Researcher: The target is a bacterial DUF2188 domain-containing protein: MSKKDVHVVPHPEGWVVKREGADRASSVHDRKADALDAGRDLARKDEVELVIHGQDGKIHDSDSYGNDPHPPGDEKH

The starting antibody Fv, numbered sequentially along each chain, is: VH: EVKLEESGGGLVQPGGSMKLSCAASGFTVGNVFIDWVRQSPEKGLEWVAEIWPKAAGSAIHYAESVKGRFTVSRDDSKSSVYLQMNSLRAEDTGIYYCSGQVFYYWGQGTLVTVSA VL: QVVLTQSPGIMSASPGEKVTITCSASSSVKNMYWFQQKPGTSPKLWIYSTSNLVSGVPARFRGSGSGTSYSLTISRMEAEDAATYYCQQDEGDEITFGGGTKLEIK

Computed backbone of the complex, before any changes:
């Protein structure tokens, strides 16, 4: 995998969009919809997974934008 | 009530080792980002290291200035994050903070002095 | 790594004055974060993602900027605003902070 996945994580001010390593750049959004939009744009651009964390610290959803377009769940959220 | 509390600082000679602890309460430490940040009069605030949530694989990253000398670890059962510091140098002197969830939560800091 | 240069290093302002603190980045970044620190205390996240105030921060504060040029503005200085302010970015391999701006009340 040439690029790291995009994570959307709860934050006291809303939601943070964060990526590991050299493409680190993070953003914090007060609305989940805005965080998801930003995360999807990054994940589509780099063809990586969008991984959505719940308030309980567990992965509630992940969407794949890689070369295998068969995501494990559906596109709802 | 969320709290972070650093401990383990003190005086150490150059080349020595020291282990800092960050005790977390009011949240699950494995669910958040935890960063170590140090502060000195000479360099101001300086990011040291970060550990990612468990669900994201607990990835760990270091500032280049400490890579190979410092190691971060987390013990979920003790609600704690640790900073093992080896081969300490005078320029590592400062107040060390643990900070949580993209710098929203901060502990009070613990002083590390590296001096002959 | 991105070097952040804050200006001025130290300044004084009277109550009611407009205050502007700047932060220049050595290369373009997508967002800037700001922290307030008072003597003997830990830094506090003050402004996130360039322009959003942390809950509880007075409305007289504003963050702005893009690319390599960012600022924190206080529309009307209050005595409680006296503190050191740091900018911070997380683009690239390392998170970096500015050198700080010490804001004093006259």

All structures and effects on binding here are a prediction model's estimates, not measurements.

What does heavy V102F + light Y33V + light S55K do? Heavy Val102 rests on the target's His11 and Val16, while light Tyr33 and Ser55 hydrogen-bond to its Ser26 and Glu13.

Modeller: The candidate is computed to be unfavorable. Phe102 additionally reaches target Lys18, but Val33 loses Ser26, Lys55 bonds to Glu13 only through its own backbone, and heavy Gln101 loosens. These losses may outweigh the gain.

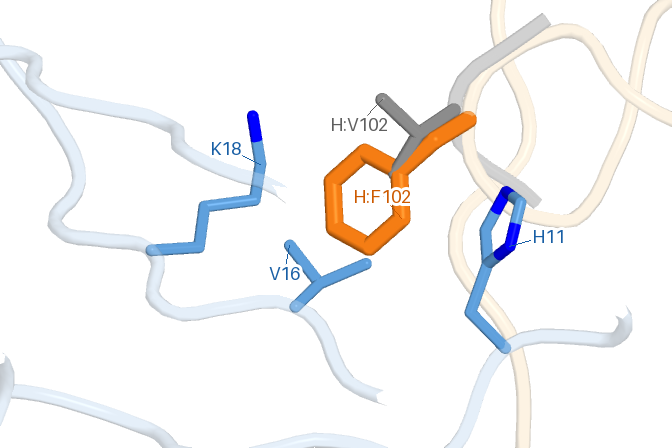
Heavy V102F beside target His11, Val16 and Lys18, with the old side chain gray, the new one orange and target residues blue. Throughout, dashed lines are the polar contacts of just the one model drawn; only those that persist from model to model count as bonds in the text.

Researcher: And heavy F33Y + Y105V? Phe33 lies against target Val9 and Lys18, and Tyr105 against Pro12.

Modeller: The modelled interface deteriorates sharply, leaving no reliable binding arrangement. Possibly the added hydroxyl suits the nonpolar contact poorly, or valine cannot cover the proline.

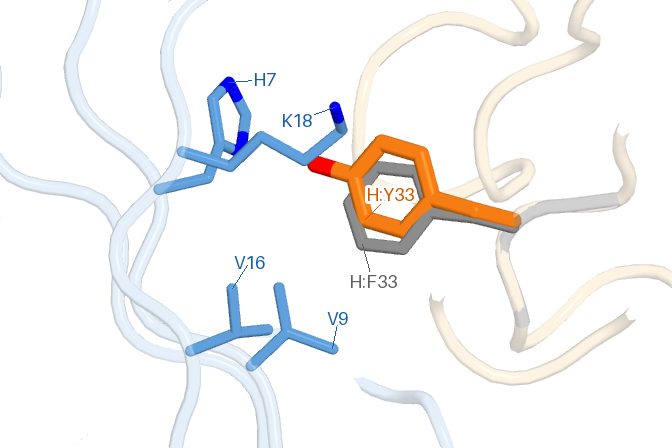
Heavy F33Y, overlaid on the earlier pose, with target His7, Val9, Val16 and Lys18.

Researcher: What about heavy A56V + heavy Y104D + light S49R? Ala56 grazes target His7 and His53, Tyr104 covers His11, Pro12 and Glu13, and Ser49 bonds to Val28's backbone.

Modeller: This is predicted to be severely damaging, and the complex becomes uncertain. Aspartate removes a ring and brings negative charge near Glu13, a plausible cost, though either other replacement could contribute.

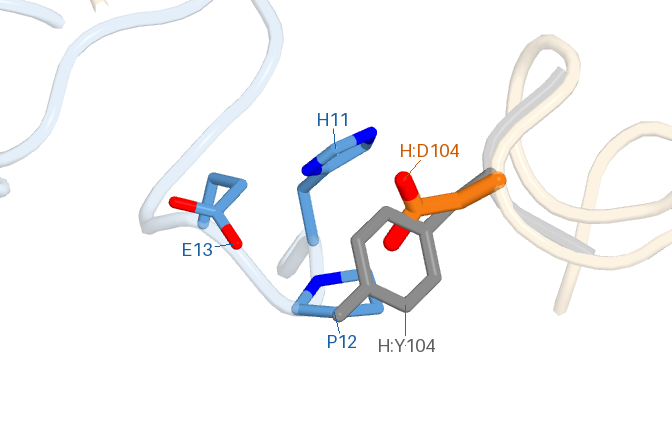
Heavy Y104D, overlaid on the earlier pose, with target His11, Pro12 and Glu13.

Researcher: Take heavy A59V + light Y48A. Ala59 brushes target Glu20, and the framework residue Tyr48 leans on Glu13 and Val28.

Modeller: The candidate is far less likely to bind, by the model, which cannot place it convincingly. Removing the tyrosine ring probably leaves a gap.

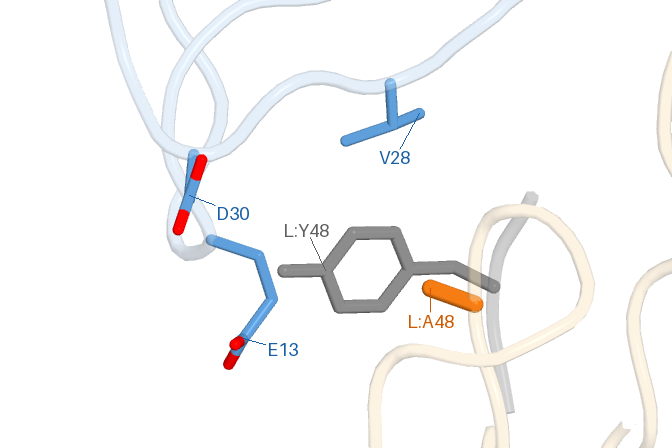
Light Y48A, overlaid on the earlier pose, with target Glu13, Val28 and Asp30.

Researcher: How does heavy Y104W + light D90E fare? Tyr104 sits on the target's His11–Glu13 loop, and Asp90 hydrogen-bonds to Ser26's side chain and backbone.

Modeller: It is computed to be strongly unfavorable, with no dependable pose. Both replacements keep their chemical class but grow, so space may be tight at either site.

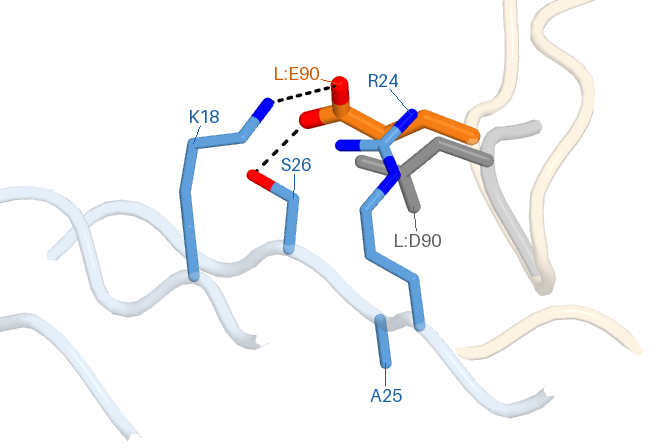
Light D90E with target Lys18, Arg24, Ala25 and Ser26.

Researcher: Consider heavy F33W + light K30M + light Y48H. Phe33 contacts target Val9 and Lys18, Lys30 skims Ala25, and Tyr48 contacts Glu13 and Val28.

Modeller: The modelled interface deteriorates greatly, and the docking is unresolved. Tryptophan may be too bulky, or histidine too small and polar.

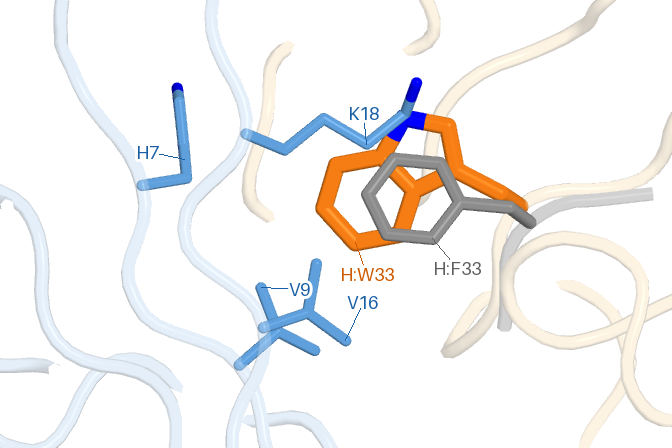
Heavy F33W with target His7, Val9, Val16 and Lys18.

Researcher: What of light N31S + S49V + S55N? Asn31 lightly touches target Ser26 and Ser27, while Ser49 bonds to Val28's backbone and Ser55 to Glu13.

Modeller: The model makes this one less likely to bind. Ser31 only grazes Ser26, Val49 trades its hydrogen bond for packing against Ser27 and Val28, and Asn55 keeps just the backbone bond. The serine hydroxyls seem worth keeping.

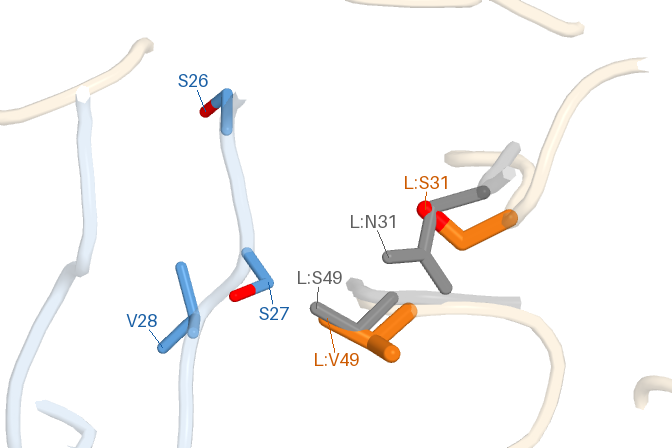
Light S49V and N31S with target Ser26, Ser27 and Val28.

Researcher: And light Y48F + S49V, where Tyr48 meets target Glu13 and Val28, and Ser49 bonds to Val28?

Modeller: The pair is predicted to be damaging. Phe48 preserves the ring contacts, but Val49 again packs without bonding, a possible cause. Heavy His61 also loses its bond to target Glu20, and light Tyr33 a bond to Ser26.

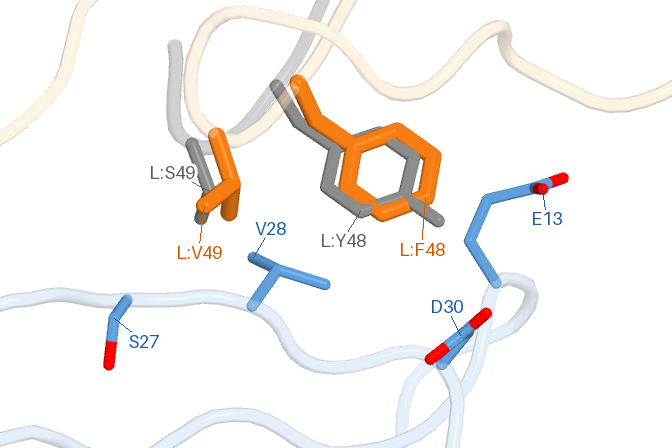
Light Y48F and S49V with target Glu13, Ser27, Val28 and Asp30.

Researcher: What happens with light Y33R + V54Y? Tyr33 bonds to target Ser26, and Val54 is at the edge of Glu13.

Modeller: They are computed to be highly unfavorable, yielding no trustworthy complex. Arginine may be unwelcome near the target's Lys18 and Arg24, or the larger Tyr54 may crowd its loop.

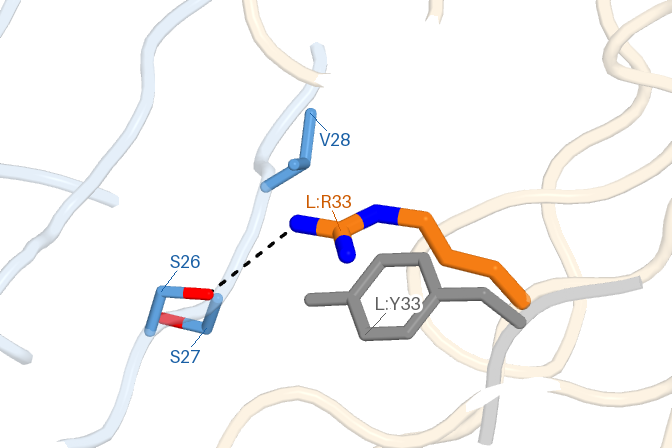
Light Y33R with target Ser26, Ser27 and Val28.

Researcher: How about heavy W52F + heavy Y104F + light D90G? Trp52 spans target His7, Lys18, Arg19 and Glu20, Tyr104 covers His11 through Glu13, and Asp90 holds Ser26.

Modeller: Binding becomes much less likely, by the model, and the placement is doubtful. A smaller ring, a missing hydroxyl and a missing carboxylate could each be responsible.

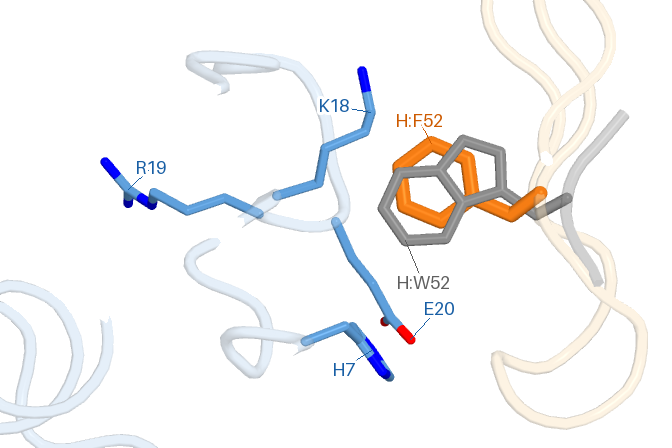
Heavy W52F with target His7, Lys18, Arg19 and Glu20.

Researcher: Take heavy E50A + W52K. Glu50 forms salt bridges with target Lys18 and Arg24, and Trp52 lies across His7 and Lys18 through Glu20.

Modeller: The prediction is severe damage, with no settled pose. Removing an acid and swapping a broad ring for a positive charge probably suits this basic patch badly.

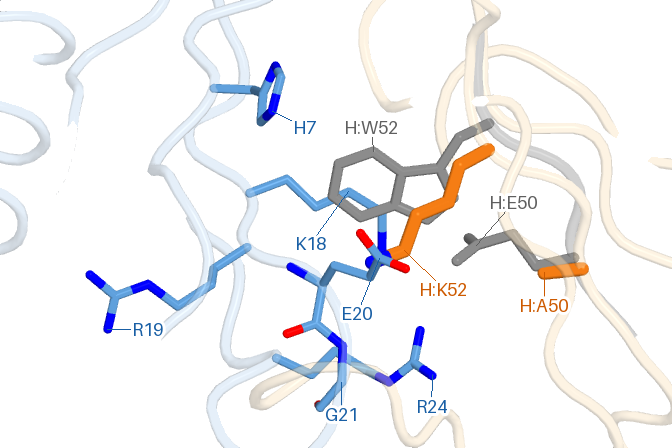
Heavy W52K and E50A, overlaid on the earlier pose, with target His7, Lys18, Arg19, Glu20, Gly21 and Arg24.

Researcher: What about light M32I + E91D? Met32 has no lasting target contact, and Glu91 brushes Ala25.

Modeller: These are predicted to be tolerated, with little change, so the start remains the current lead. Ile32 stays off the target. Asp91 gains a backbone bond with Arg24 but approaches the like-charged Asp23, while heavy Gln101 and light Tyr33 shed contacts. The effects may cancel.

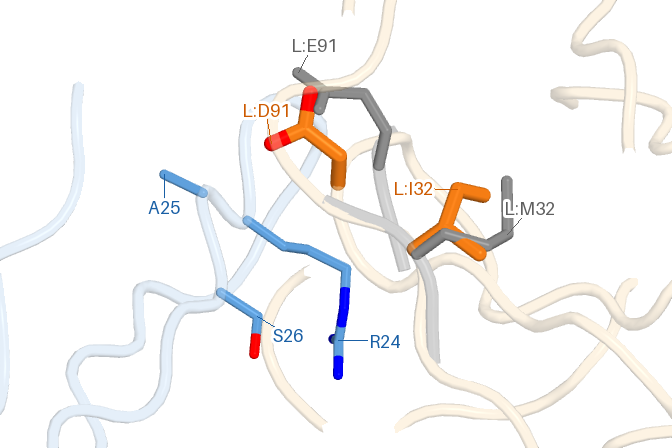
Light E91D and M32I with target Arg24, Ala25 and Ser26.

Researcher: And heavy N31H + light D93A? Asn31 bonds to target Asp56's backbone and touches Gly57, while Asp93 meets Ala22 and bonds through its backbone to Arg24.

Modeller: The modelled interface improves, and this becomes the current lead. His31 keeps the bond and adds packing on Asp56, while Ala93 only skims Gly21, Ala22 and Arg24. The ring's broader contact may help, as may less negative charge near target Glu20 and Asp23.

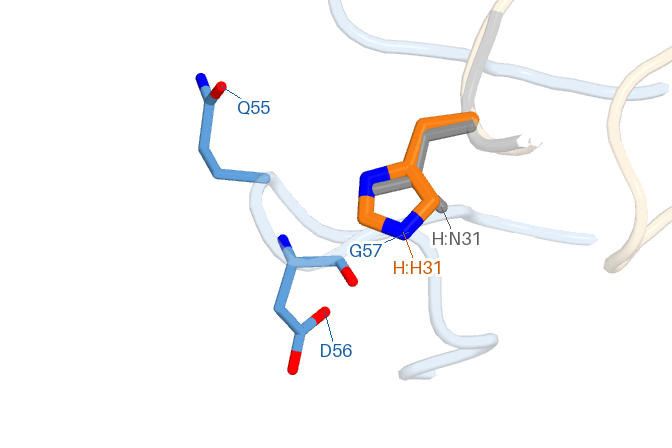
Heavy N31H with target Gln55, Asp56 and Gly57.

Researcher: On that lead, what does heavy F33I + light S55N do? Phe33 touches target Val9 and Lys18, and Ser55 bonds to Glu13.

Modeller: It is computed to be unfavorable. Ile33 no longer reaches Val9, Asn55 lacks the side-chain bond, and heavy Glu50 loses its bridge to Lys18. New contacts elsewhere, including heavy Trp47 on target Arg24, apparently cannot compensate.

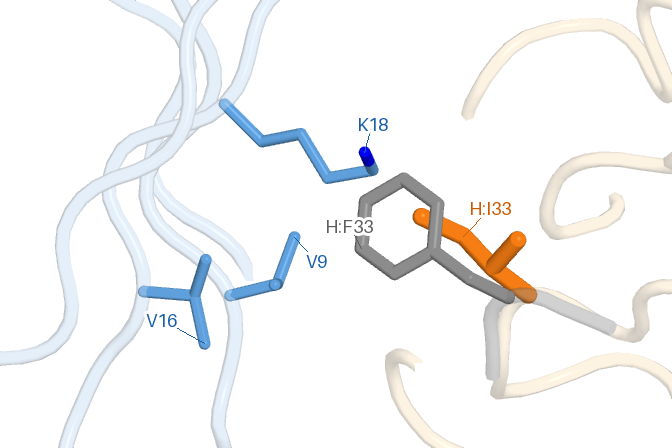
Heavy F33I with target Val9, Val16 and Lys18.

Researcher: Consider heavy H31N + light G92S. His31 engages target Asp56 and Gly57, and Gly92 now only grazes Gly21, Ala22 and Arg24.

Modeller: This candidate is less likely to bind, by the model. Asn31 retains only Gly57, Ser92 adds nothing firm, and light Asp90 loses the salt bridges it makes in the current lead to target Lys18 and Arg24. Either site could explain the decline.

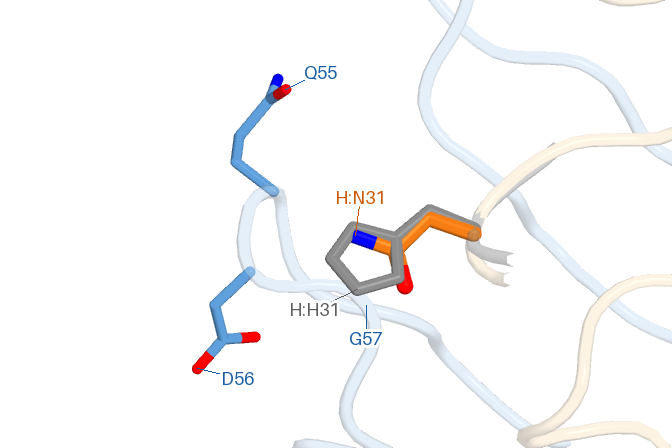
Heavy H31N with target Gln55, Asp56 and Gly57.

Researcher: How does heavy V29I + Q101S fare? Val29 makes no consistent target contact, while Gln101 bonds to Pro10 and His11 and rests on His11 and Pro12.

Modeller: The pair is predicted to be advantageous and joins the current lead. Ile29 remains off the target, and Ser101 keeps only the backbone bond to His11 and the Pro12 contact. The contacts do not explain the gain.

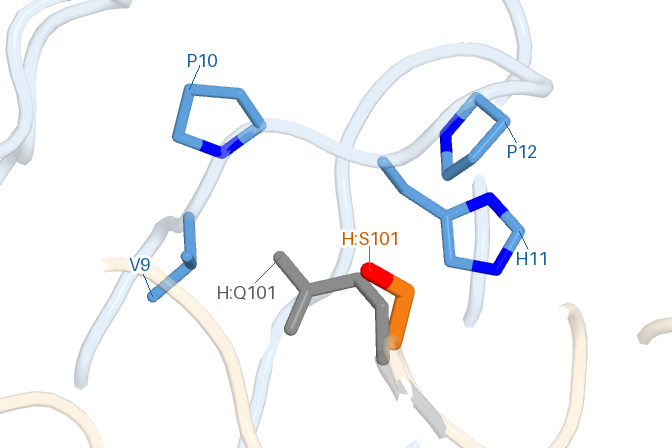
Heavy Q101S with target Val9, Pro10, His11 and Pro12.

Researcher: And light N31Y + Y33D + N52K? Asn31 brushes target Ser26 and Ser27, Tyr33 bonds to Ser26's backbone, and Asn52 grazes Val28.

Modeller: The combination is computed to be favorable and is carried forward. Tyr31 lies against Ala25 and Ser27, Lys52 forms a salt bridge with Asp30, and light Asp90 and Glu91 gain backbone bonds to target Ser26 and Asp23. These plausibly outweigh Asp33's lack of steady contact and heavy Glu50's lost bridge to Arg24.

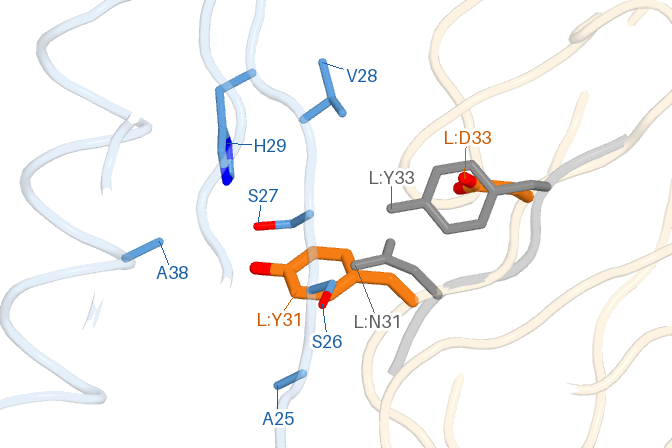
Light N31Y and Y33D with target Ala25, Ser26, Ser27, Val28, His29 and Ala38.

Researcher: Which design is best overall?

Modeller: The one carrying heavy V29I + N31H + Q101S and light N31Y + Y33D + N52K + D93A. It is predicted to be far more likely to bind than the start, with a confidently modelled interface: VH: EVKLEESGGGLVQPGGSMKLSCAASGFTIGHVFIDWVRQSPEKGLEWVAEIWPKAAGSAIHYAESVKGRFTVSRDDSKSSVYLQMNSLRAEDTGIYYCSGSVFYYWGQGTLVTVSA VL: QVVLTQSPGIMSASPGEKVTITCSASSSVKYMDWFQQKPGTSPKLWIYSTSKLVSGVPARFRGSGSGTSYSLTISRMEAEDAATYYCQQDEGAEITFGGGTKLEIK

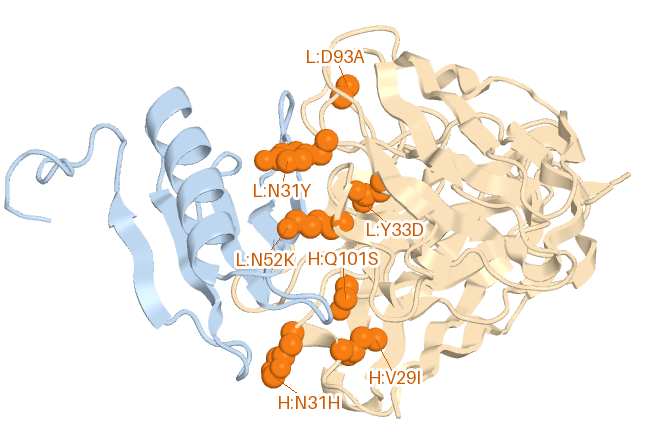
The final complex, with the target pale blue, the binder pale orange and side chains that differ from the start as orange spheres.

Researcher: What does this target want from a binder?

Modeller: The predictions favor well-fitted aromatic rings: heavy Phe33 on target Val9 and Lys18, heavy Trp52 across His7 and Lys18 through Glu20, heavy Tyr104 and Tyr105 around Pro12, and light Tyr48 on Glu13 and Val28. They also favor acids at heavy 50 and light 90 facing the target's Lys18–Arg24 patch, and small hydroxyls at light 49 and 55 bonding to Val28 and Glu13.

The gains come with rings at position 31 of both chains, a lysine at light 52 facing target Asp30, and smaller side chains at heavy 101 and light 93. Light Tyr33 appears dispensable in that setting. Replacements come in groups, so individual credit is uncertain, but the predictions argue against resizing the central rings, altering those acids or giving up the serine hydrogen bonds.